Researcher: The surface in question is a patch of helices and neighbouring loops on an NlpC/P60 family protein from Gammaproteobacteria, and a minibinder of 74 residues covers it.

The target sequence is: MNARPRHAFRNTFRAACLALATLFTISGCSIMRDHPSSPPVEEAGEPAATHPGDVVSQVALSMIGVPYRYGGATPAGFDCSGLVWFAHLQAGVPVPRTAAEQERASRTLSGEPLHPGDLLFFDTSWRSGHVGIYVGGGDFVHAPSSGKRVMRGTIREGYFSGRLRRASRFIER

The starting binder is: MSEREKRLIRVTFLKLRLEQRRRGLNLNAKEIAEKFKEKMDRLYRKVYGGPPALSFEEYRKALEKMIEEEAKKQ

Predicted starting complex, target first:
């Protein structure tokens, strides 16, 4: 009777996912590390859109209007998890391709505030584990289904407000 | 400028902002265009199957406008 799902394995997948596919030459292995005790680079304050989570949310917003495409993961067309995958790739955070794997590999939020870039998983009439990207103010962006386009939704009221199954994140602040 | 081009320019801009913060760089629109235009063009071809319509100068001007708009929010 009382089998409970286990939620404990998020951290293991983060380490494995970071090793792949990013063309950032952050590993420019030597020269950057060797510069002497130069003063910190004097950088005027940057807007909030410089955090990886904010990049995820802003990439998602930029894709509004792109058609839904089953299996799609580019600006020519997305499915729900393909949008998540693409947006995280642009932020330098490789994540799994499928919604089920994304749900398993991300850290479930419990009582924590949502931040832009967080994932929202829904149980909808057409799909268990439909995923969207939180963009603030109770709103999210998602690629809903065939015949539709990437669009904004809200968890404050309406269809999605009673269907949120899980909130999670790949990107800690 | 097409919606497709606007989207890809904005993606490039967001990636650049992240890189600037992580590395402490401060790049202007010309430097951004010099550094990333070819990467954007390759992505555009891969995604859409044909060449983008933007010249280097059109790309640079679009980035300059984004930088100016960002500065107004300060």
């Amino acid at each position: 009777m009382n089998a409970r799902p286990r939620h404990a394995f998020r951290n293991t997948f983060r380490a494995a996912c970071l090793a792949l596919a990013t063309l950032f030459t952050i590993s420019g292995c030597s020269i950057m590390r060797d510069h002497p005790s130069s003063p910190p680079v004097e950088e005027a304050g940057e807007p909030a859109a410089t955090h990886p989570g904010d990049v995820v949310s802003q990439v998602a917003l930029s894709m509004i209007g792109v058609p839904y495409r089953y299996g799609g993961a580019t600006p020519a067309g997305f499915d729900c998890s393909g949008l998540v995958w693409f947006a995280h790739l642009q932020a330098g955070v490789p994540v799994p391709r499928t919604a089920a794997e994304q749900e398993r590999a991300s850290r479930t939020l419990s009582g924590e505030p949502l931040h832009p870039g967080d994932l929202l998983f829904f149980d909808t009439s057409w799909r268990s584990g439909h995923v969207g990207i939180y963009v603030g103010g109770g709103d999210f962006v998602h690629a809903p289904s065939s015949g539709k386009r990437v669009m904004r939704g809200t968890i404050r009221e309406g269809y999605f407000s009673g269907r949120l199954r899980r909130a999670s994140r790949f990107i800690e602040r | 400028m097409s919606e497709r081009e606007k989207r890809l320019i904005r993606v490039t801009f967001l990636k650049l902002r992240l890189e600037q913060r992580r590395r402490g760089l401060n790049l202007n629109a010309k430097e951004i265009a010099e550094k990333f235009k070819e990467k954007m063009d390759r992505l555009y071809r891969k995604v859409y199957g044909g060449p983008p319509a933007l010249s280097f100068e059109e790309y640079r001007k679009a980035l300059e406008k984004m930088i100016e708009e960002e500065a107004k929010k300060q």

How do they meet?

Modeller: Every structure and binding effect here comes from computation, and none is measured in a laboratory. The binder's first helix supplies most of the interface. Its Arg7 hydrogen bonds to the backbone of target Ser62 and Ile64 and lies against Met63 and Val66. Binder Arg10 hydrogen bonds to target Gln58 and Ser62, Lys15 to target Gln90, and Arg21 to target Thr50.

Nonpolar side chains sit between them: Val11 against target Gln90, Leu14 against target Gln58 and Val59, and Leu18 among target Pro52, Val55 and Ala91. From the binder's second helix, Val47 and Tyr48 cover the target loop running from Thr74 to Ala76. Each variant is compared with the parent, the best design so far.

Researcher: What do the binder mutations Arg7Glu and Val11Asn do together?

Modeller: Predicted binding is greatly reduced, and no reliable bound arrangement emerges. Glutamate cannot donate the hydrogen bonds that Arg7 gives the target backbone, while asparagine puts a polar amide where Val11 rests on target Gln90. Either could be responsible. The starting design remains the parent.

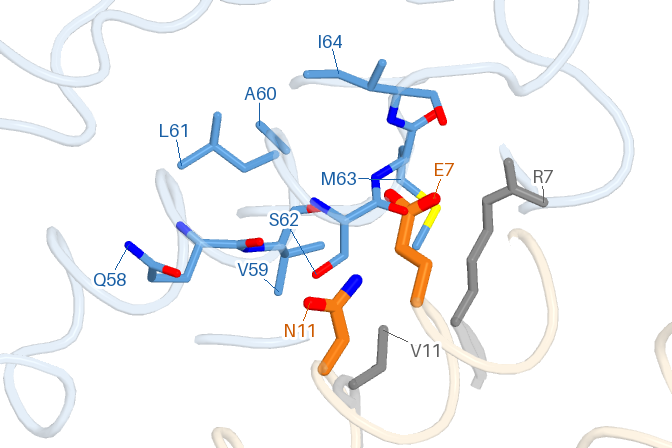
Arg7Glu and Val11Asn overlaid on the parent's pose, with old side chains gray, new ones orange and target residues, including Ser62, Met63 and Ile64, blue. Each close-up shows one of several predicted models, with close polar atoms joined by dashes; the discussion ignores those that don't recur across predictions.

Researcher: And Val11Ser with Leu14Glu?

Modeller: That variant is far inferior by the score and cannot be placed on the target with confidence. Serine offers target Gln90 less surface than valine, and glutamate brings a charge to where Leu14 covers target Gln58 and Val59. Losing nonpolar packing in the middle of the helix is a plausible cause, though the two effects cannot be separated.

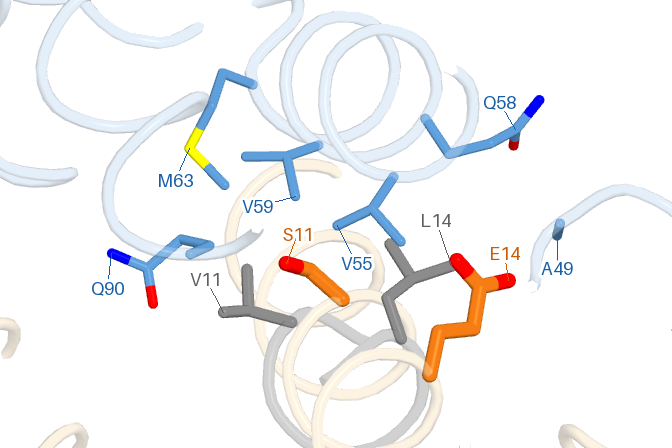
Val11Ser and Leu14Glu on the parent's pose, near target Val55, Gln58, Val59 and Gln90.

Researcher: What about Arg7Lys with Arg17Lys?

Modeller: Predicted binding is greatly improved, and this variant becomes the parent. Lys7 keeps the hydrogen bonds to the backbone of target Ser62 and Ile64 and still lies against Met63 and Val66. Like arginine, it carries a positive donor on a long stem, which suits exposed carbonyls. Lys17 settles against target Thr50, whereas Arg17 only grazes Ala49 and Thr50.

The binder also shifts, so that its Leu18 reaches target Thr50 and its Val47 leaves target Ala76. Better seating of the first helix may explain the gain, but neither mutation can be credited alone.

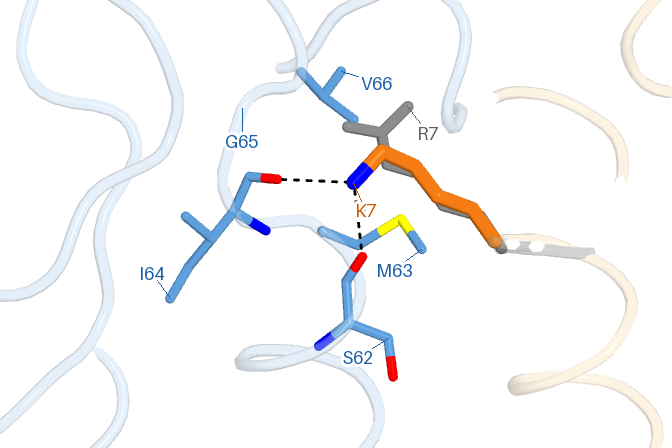
Arg7Lys beside target Ser62, Met63, Ile64 and Val66.

Researcher: How does Leu18Tyr with Lys46Glu fare?

Modeller: The pair is predicted to be severely damaging, leaving no dependable pose. Binder Leu18 fits among target Thr50, Pro52, Val55 and Ala91, where a tyrosine ring may be too bulky. Lys46, in the binder's second helix, has no lasting target contact, so suspicion leans toward the tyrosine.

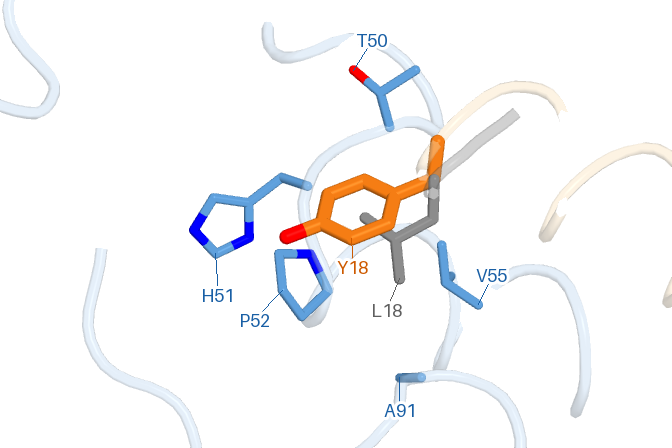
Leu18Tyr on the parent's pose, among target Thr50, Pro52, Val55 and Ala91.

Researcher: Suppose Leu18Tyr comes with Leu54Ser instead?

Modeller: This too is far inferior by the score, and its placement is uncertain. Binder Leu54 lies in a loop without a stable target contact. The shared tyrosine strengthens the case for crowding near target Pro52 and Val55, although it has a companion mutation both times.

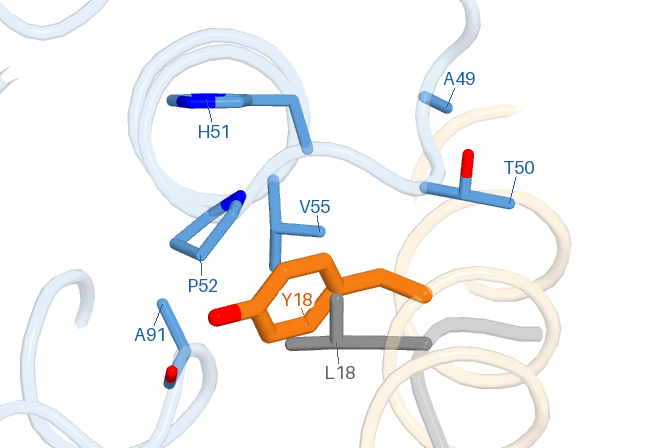
Leu18Tyr on the parent's pose, with target Ala49, Thr50, Pro52, Val55 and Ala91.

Researcher: What does Arg4Ala do alone?

Modeller: It sharply reduces predicted binding, and the binder finds no convincing position. Arg4, early in the first helix, makes no persistent contact with the target, so the contacts do not explain the loss.

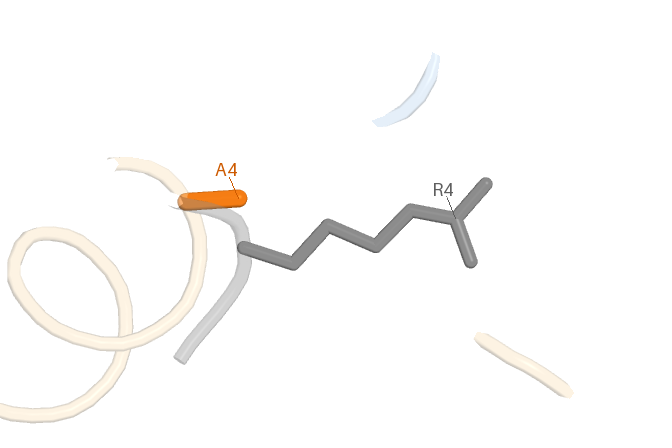
Arg4Ala on the parent's pose, with no target residue close enough to draw.

Researcher: And Arg21Ser, toward the other end of that helix?

Modeller: It is predicted to be advantageous, and the parent now carries Ser21 along with Lys7 and Lys17. Just before this change, Arg21 rests on target Thr50 without the hydrogen bond it has in the starting design. Serine keeps that packing, the pose shifts, and Ile67 in the binder's third helix meets target Leu20. The smaller side chain may let the binder settle into this added hydrophobic contact.

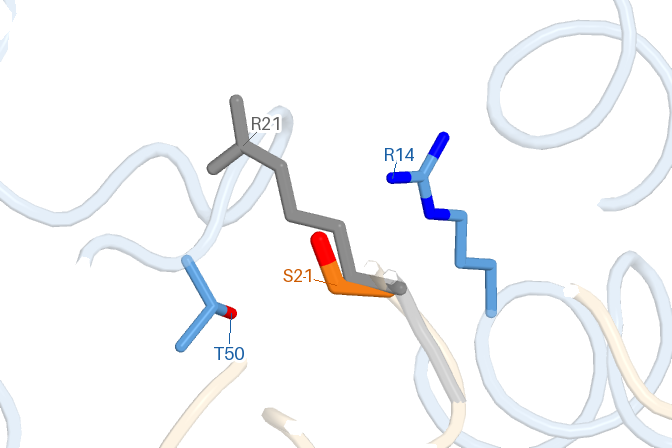
Arg21Ser near target Arg14 and Thr50, with the old binder overlaid on the new pose.

Researcher: What happens with Arg4Ala and Phe36Leu?

Modeller: By the score, the variant is far inferior. Neither binder position holds a target contact before or after, yet the pose moves, parting binder Tyr48 from target Ala76 and binder Ile67 from target Leu20. The effect seems indirect, and the share due to Phe36Leu in the second helix is unknown.

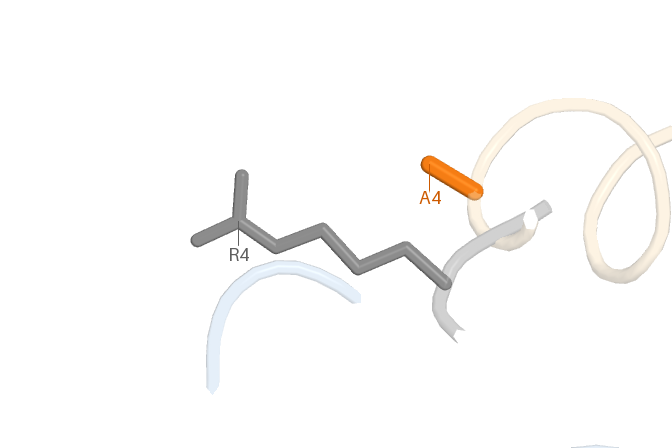
Arg4Ala, with no target residue within drawing range.

Researcher: What about Lys46Glu by itself?

Modeller: Predicted binding is essentially unchanged, and the parent keeps its lysine. The pose shifts, but neither side chain engages the target steadily, which may be why reversing the charge matters little. This points further toward Leu18Tyr as the problem in their earlier pairing, although the parent differs.

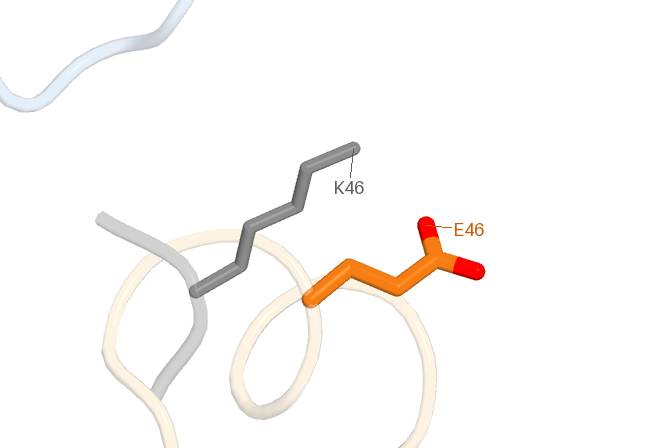
Lys46Glu, with no target residue near enough to show.

Researcher: How does Leu14Val compare?

Modeller: It is predicted to be highly damaging, with no trustworthy pose. Valine is still hydrophobic, but it is shorter and branches next to the backbone. It may fail to reach target Gln58 and Val59 as leucine does, and such branching is also less favorable in a helix.

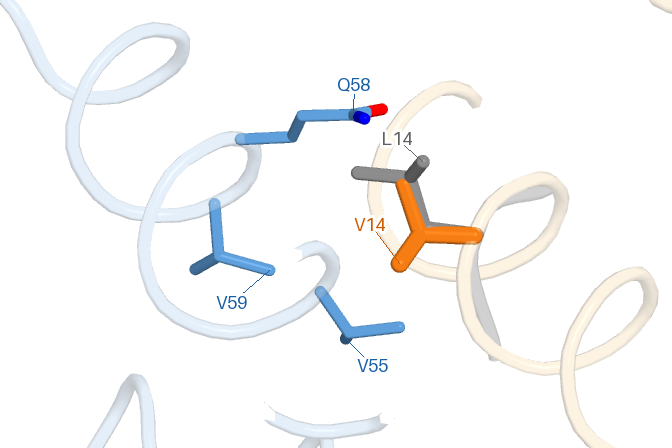
Leu14Val on the parent's pose, facing target Val55, Gln58 and Val59.

Researcher: And Lys15Val together with Ser21Arg?

Modeller: Predicted binding is much reduced, and the complex is poorly defined. Valine cannot make the hydrogen bond from binder Lys15 to target Gln90. Restoring arginine beside target Thr50 also undoes a favorable mutation, so both changes may contribute.

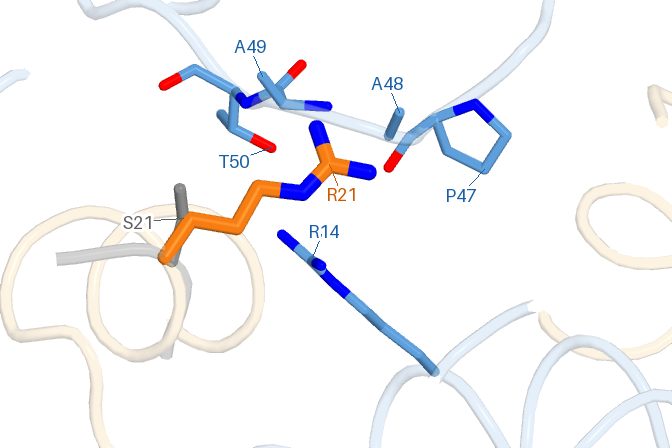
Ser21Arg on the parent's pose, near target Arg14, Pro47 and Thr50.

Researcher: What does Asn26Trp do?

Modeller: It makes the design far inferior by the score, with no secure placement. Asn26 sits in a binder loop and has no regular partner on the target, so contacts offer no explanation. Asparagine can adopt turn geometries that suit tryptophan poorly, but a distorted loop is only a guess.

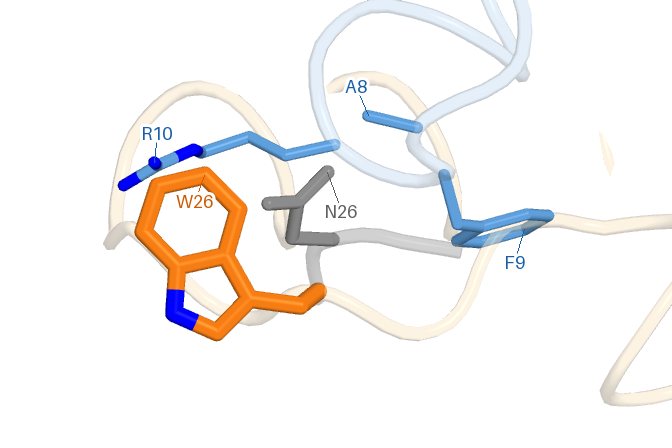
Asn26Trp on the parent's pose, with target Ala8, Phe9 and Arg10.

Researcher: In the third helix, what about Leu63Met with Glu70Tyr?

Modeller: Predicted binding is reduced. Binder Leu63 brushes target Leu20, while methionine keeps no consistent contact. As the pose shifts, binder position 70 trades a marginal touch on target Pro47 for an equally faint one on Gln58. The aromatic ring apparently gains little packing, though these small differences do not identify the cause.

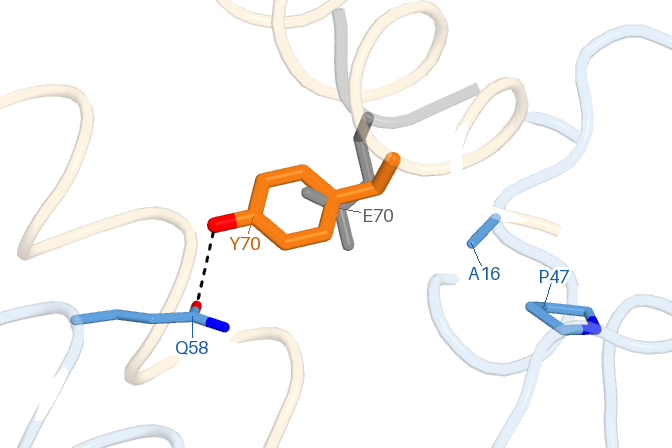
Glu70Tyr with target Ala16, Pro47 and Gln58.

Researcher: How about Arg4Ala with Leu14Ile?

Modeller: The combination is predicted to be strongly damaging. Ile14 retains leucine's contacts with target Gln58 and Val59 and adds Val55, and Ala4 now skims target Pro75, but the binder adopts a different pose. Since Arg4Ala is harmful alone in an earlier parent, the loss cannot be assigned to isoleucine.

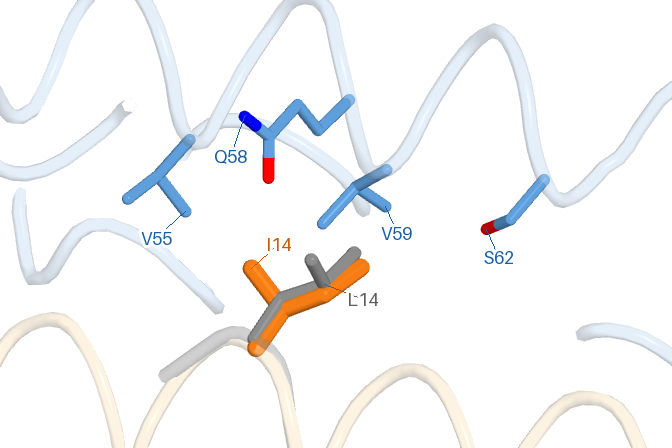
Leu14Ile by target Val55, Gln58, Val59 and Ser62, with the old binder overlaid on the new pose.

Researcher: And Leu14Ile with Asn26Glu?

Modeller: That variant is inferior by the score. In a shifted pose, Ile14 again adds target Val55 to Gln58 and Val59, while binder position 26 stays unengaged. Touching more of the target is evidently not enough. Isoleucine branches near the backbone as valine does, which might be a shared drawback, but the loop mutation could also be responsible.

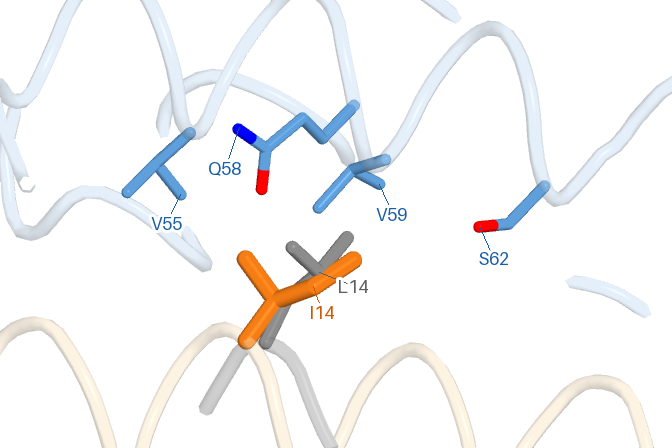
Leu14Ile facing target Val55, Gln58, Val59 and Ser62.

Researcher: What follows from Lys17His with Asn28Ala?

Modeller: Predicted binding is heavily reduced, and no clear pose remains. In the current parent, binder Lys17 no longer rests steadily on target Thr50, and Asn28 in the binder loop also lacks a lasting contact. The contacts leave this result unexplained.

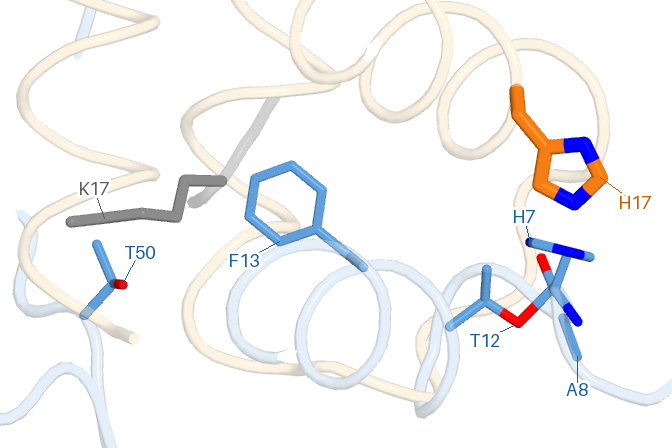
Lys17His on the parent's pose, near target His7, Thr12, Phe13 and Thr50.

Researcher: What does Arg4Ala alone do in the parent that carries Ser21?

Modeller: It is again predicted to be very damaging, so the parent stands. Neither arginine nor alanine holds on to the target here, but the binder shifts. Its Lys15 loses the hydrogen bond to target Gln90 and its Tyr48 leaves target Ala76, while its Leu43 gains contact with target Phe86. Arg4 may act through the binder's own structure or its overall charge.

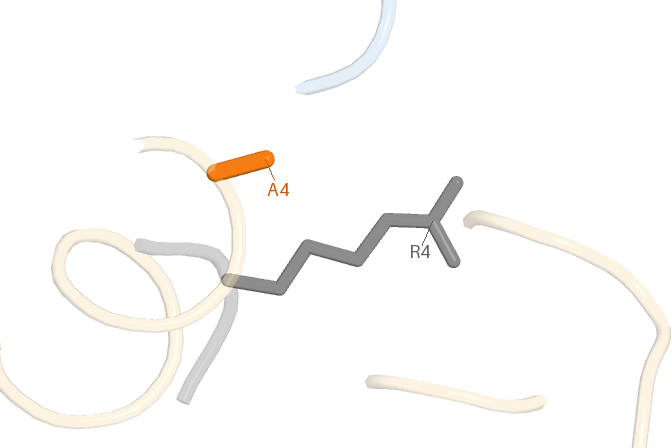
Arg4Ala, with no target residue close enough to appear.

Researcher: Which design is best overall?

Modeller: The one carrying Arg7Lys, Arg17Lys and Arg21Ser. It is far superior to the start by the score, and its interface is predicted with confidence.

Its sequence is: MSEREKKLIRVTFLKLKLEQSRRGLNLNAKEIAEKFKEKMDRLYRKVYGGPPALSFEEYRKALEKMIEEEAKKQ

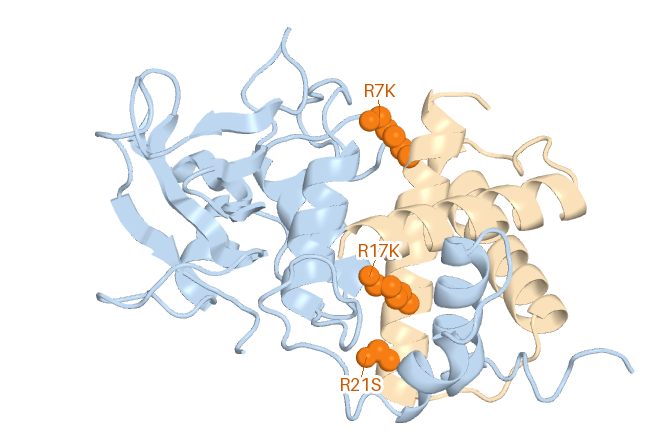
The whole final complex, with the target pale blue, the binder pale orange, and the side chains from Arg7Lys, Arg17Lys and Arg21Ser as orange spheres.

Researcher: So what does this target want from a binder?

Modeller: The predictions favor a helix that combines nonpolar packing with well placed hydrogen bond donors. Binder Lys7 reaches the backbone of target Ser62 and Ile64, and Lys15 reaches target Gln90, against which Val11 also lies. Leucine suits binder position 14, over target Gln58 and Val59, and position 18, among target Thr50, Pro52, Val55 and Ala91. Beside target Thr50, a small serine is preferred to arginine at binder position 21. The lysines at binder positions 7 and 17 are supported only as a pair.

Around that core, binder Leu8, Val47 and Tyr48 cover the target loop from Thr74 to Ala76, and binder Ile67 meets target Leu20. These hydrophobic contacts are modelled, but no mutation tests them directly.

The predictions also favor keeping binder Arg4 and Asn26, despite their lack of steady contacts, whereas position 46 accepts either lysine or glutamate. At the interface they argue against shortening Leu14 to valine and, less certainly because those mutations come in pairs, against acidic residues at binder positions 7 and 14, polar ones at 11, isoleucine at 14, valine at 15 and a bulky ring at 18.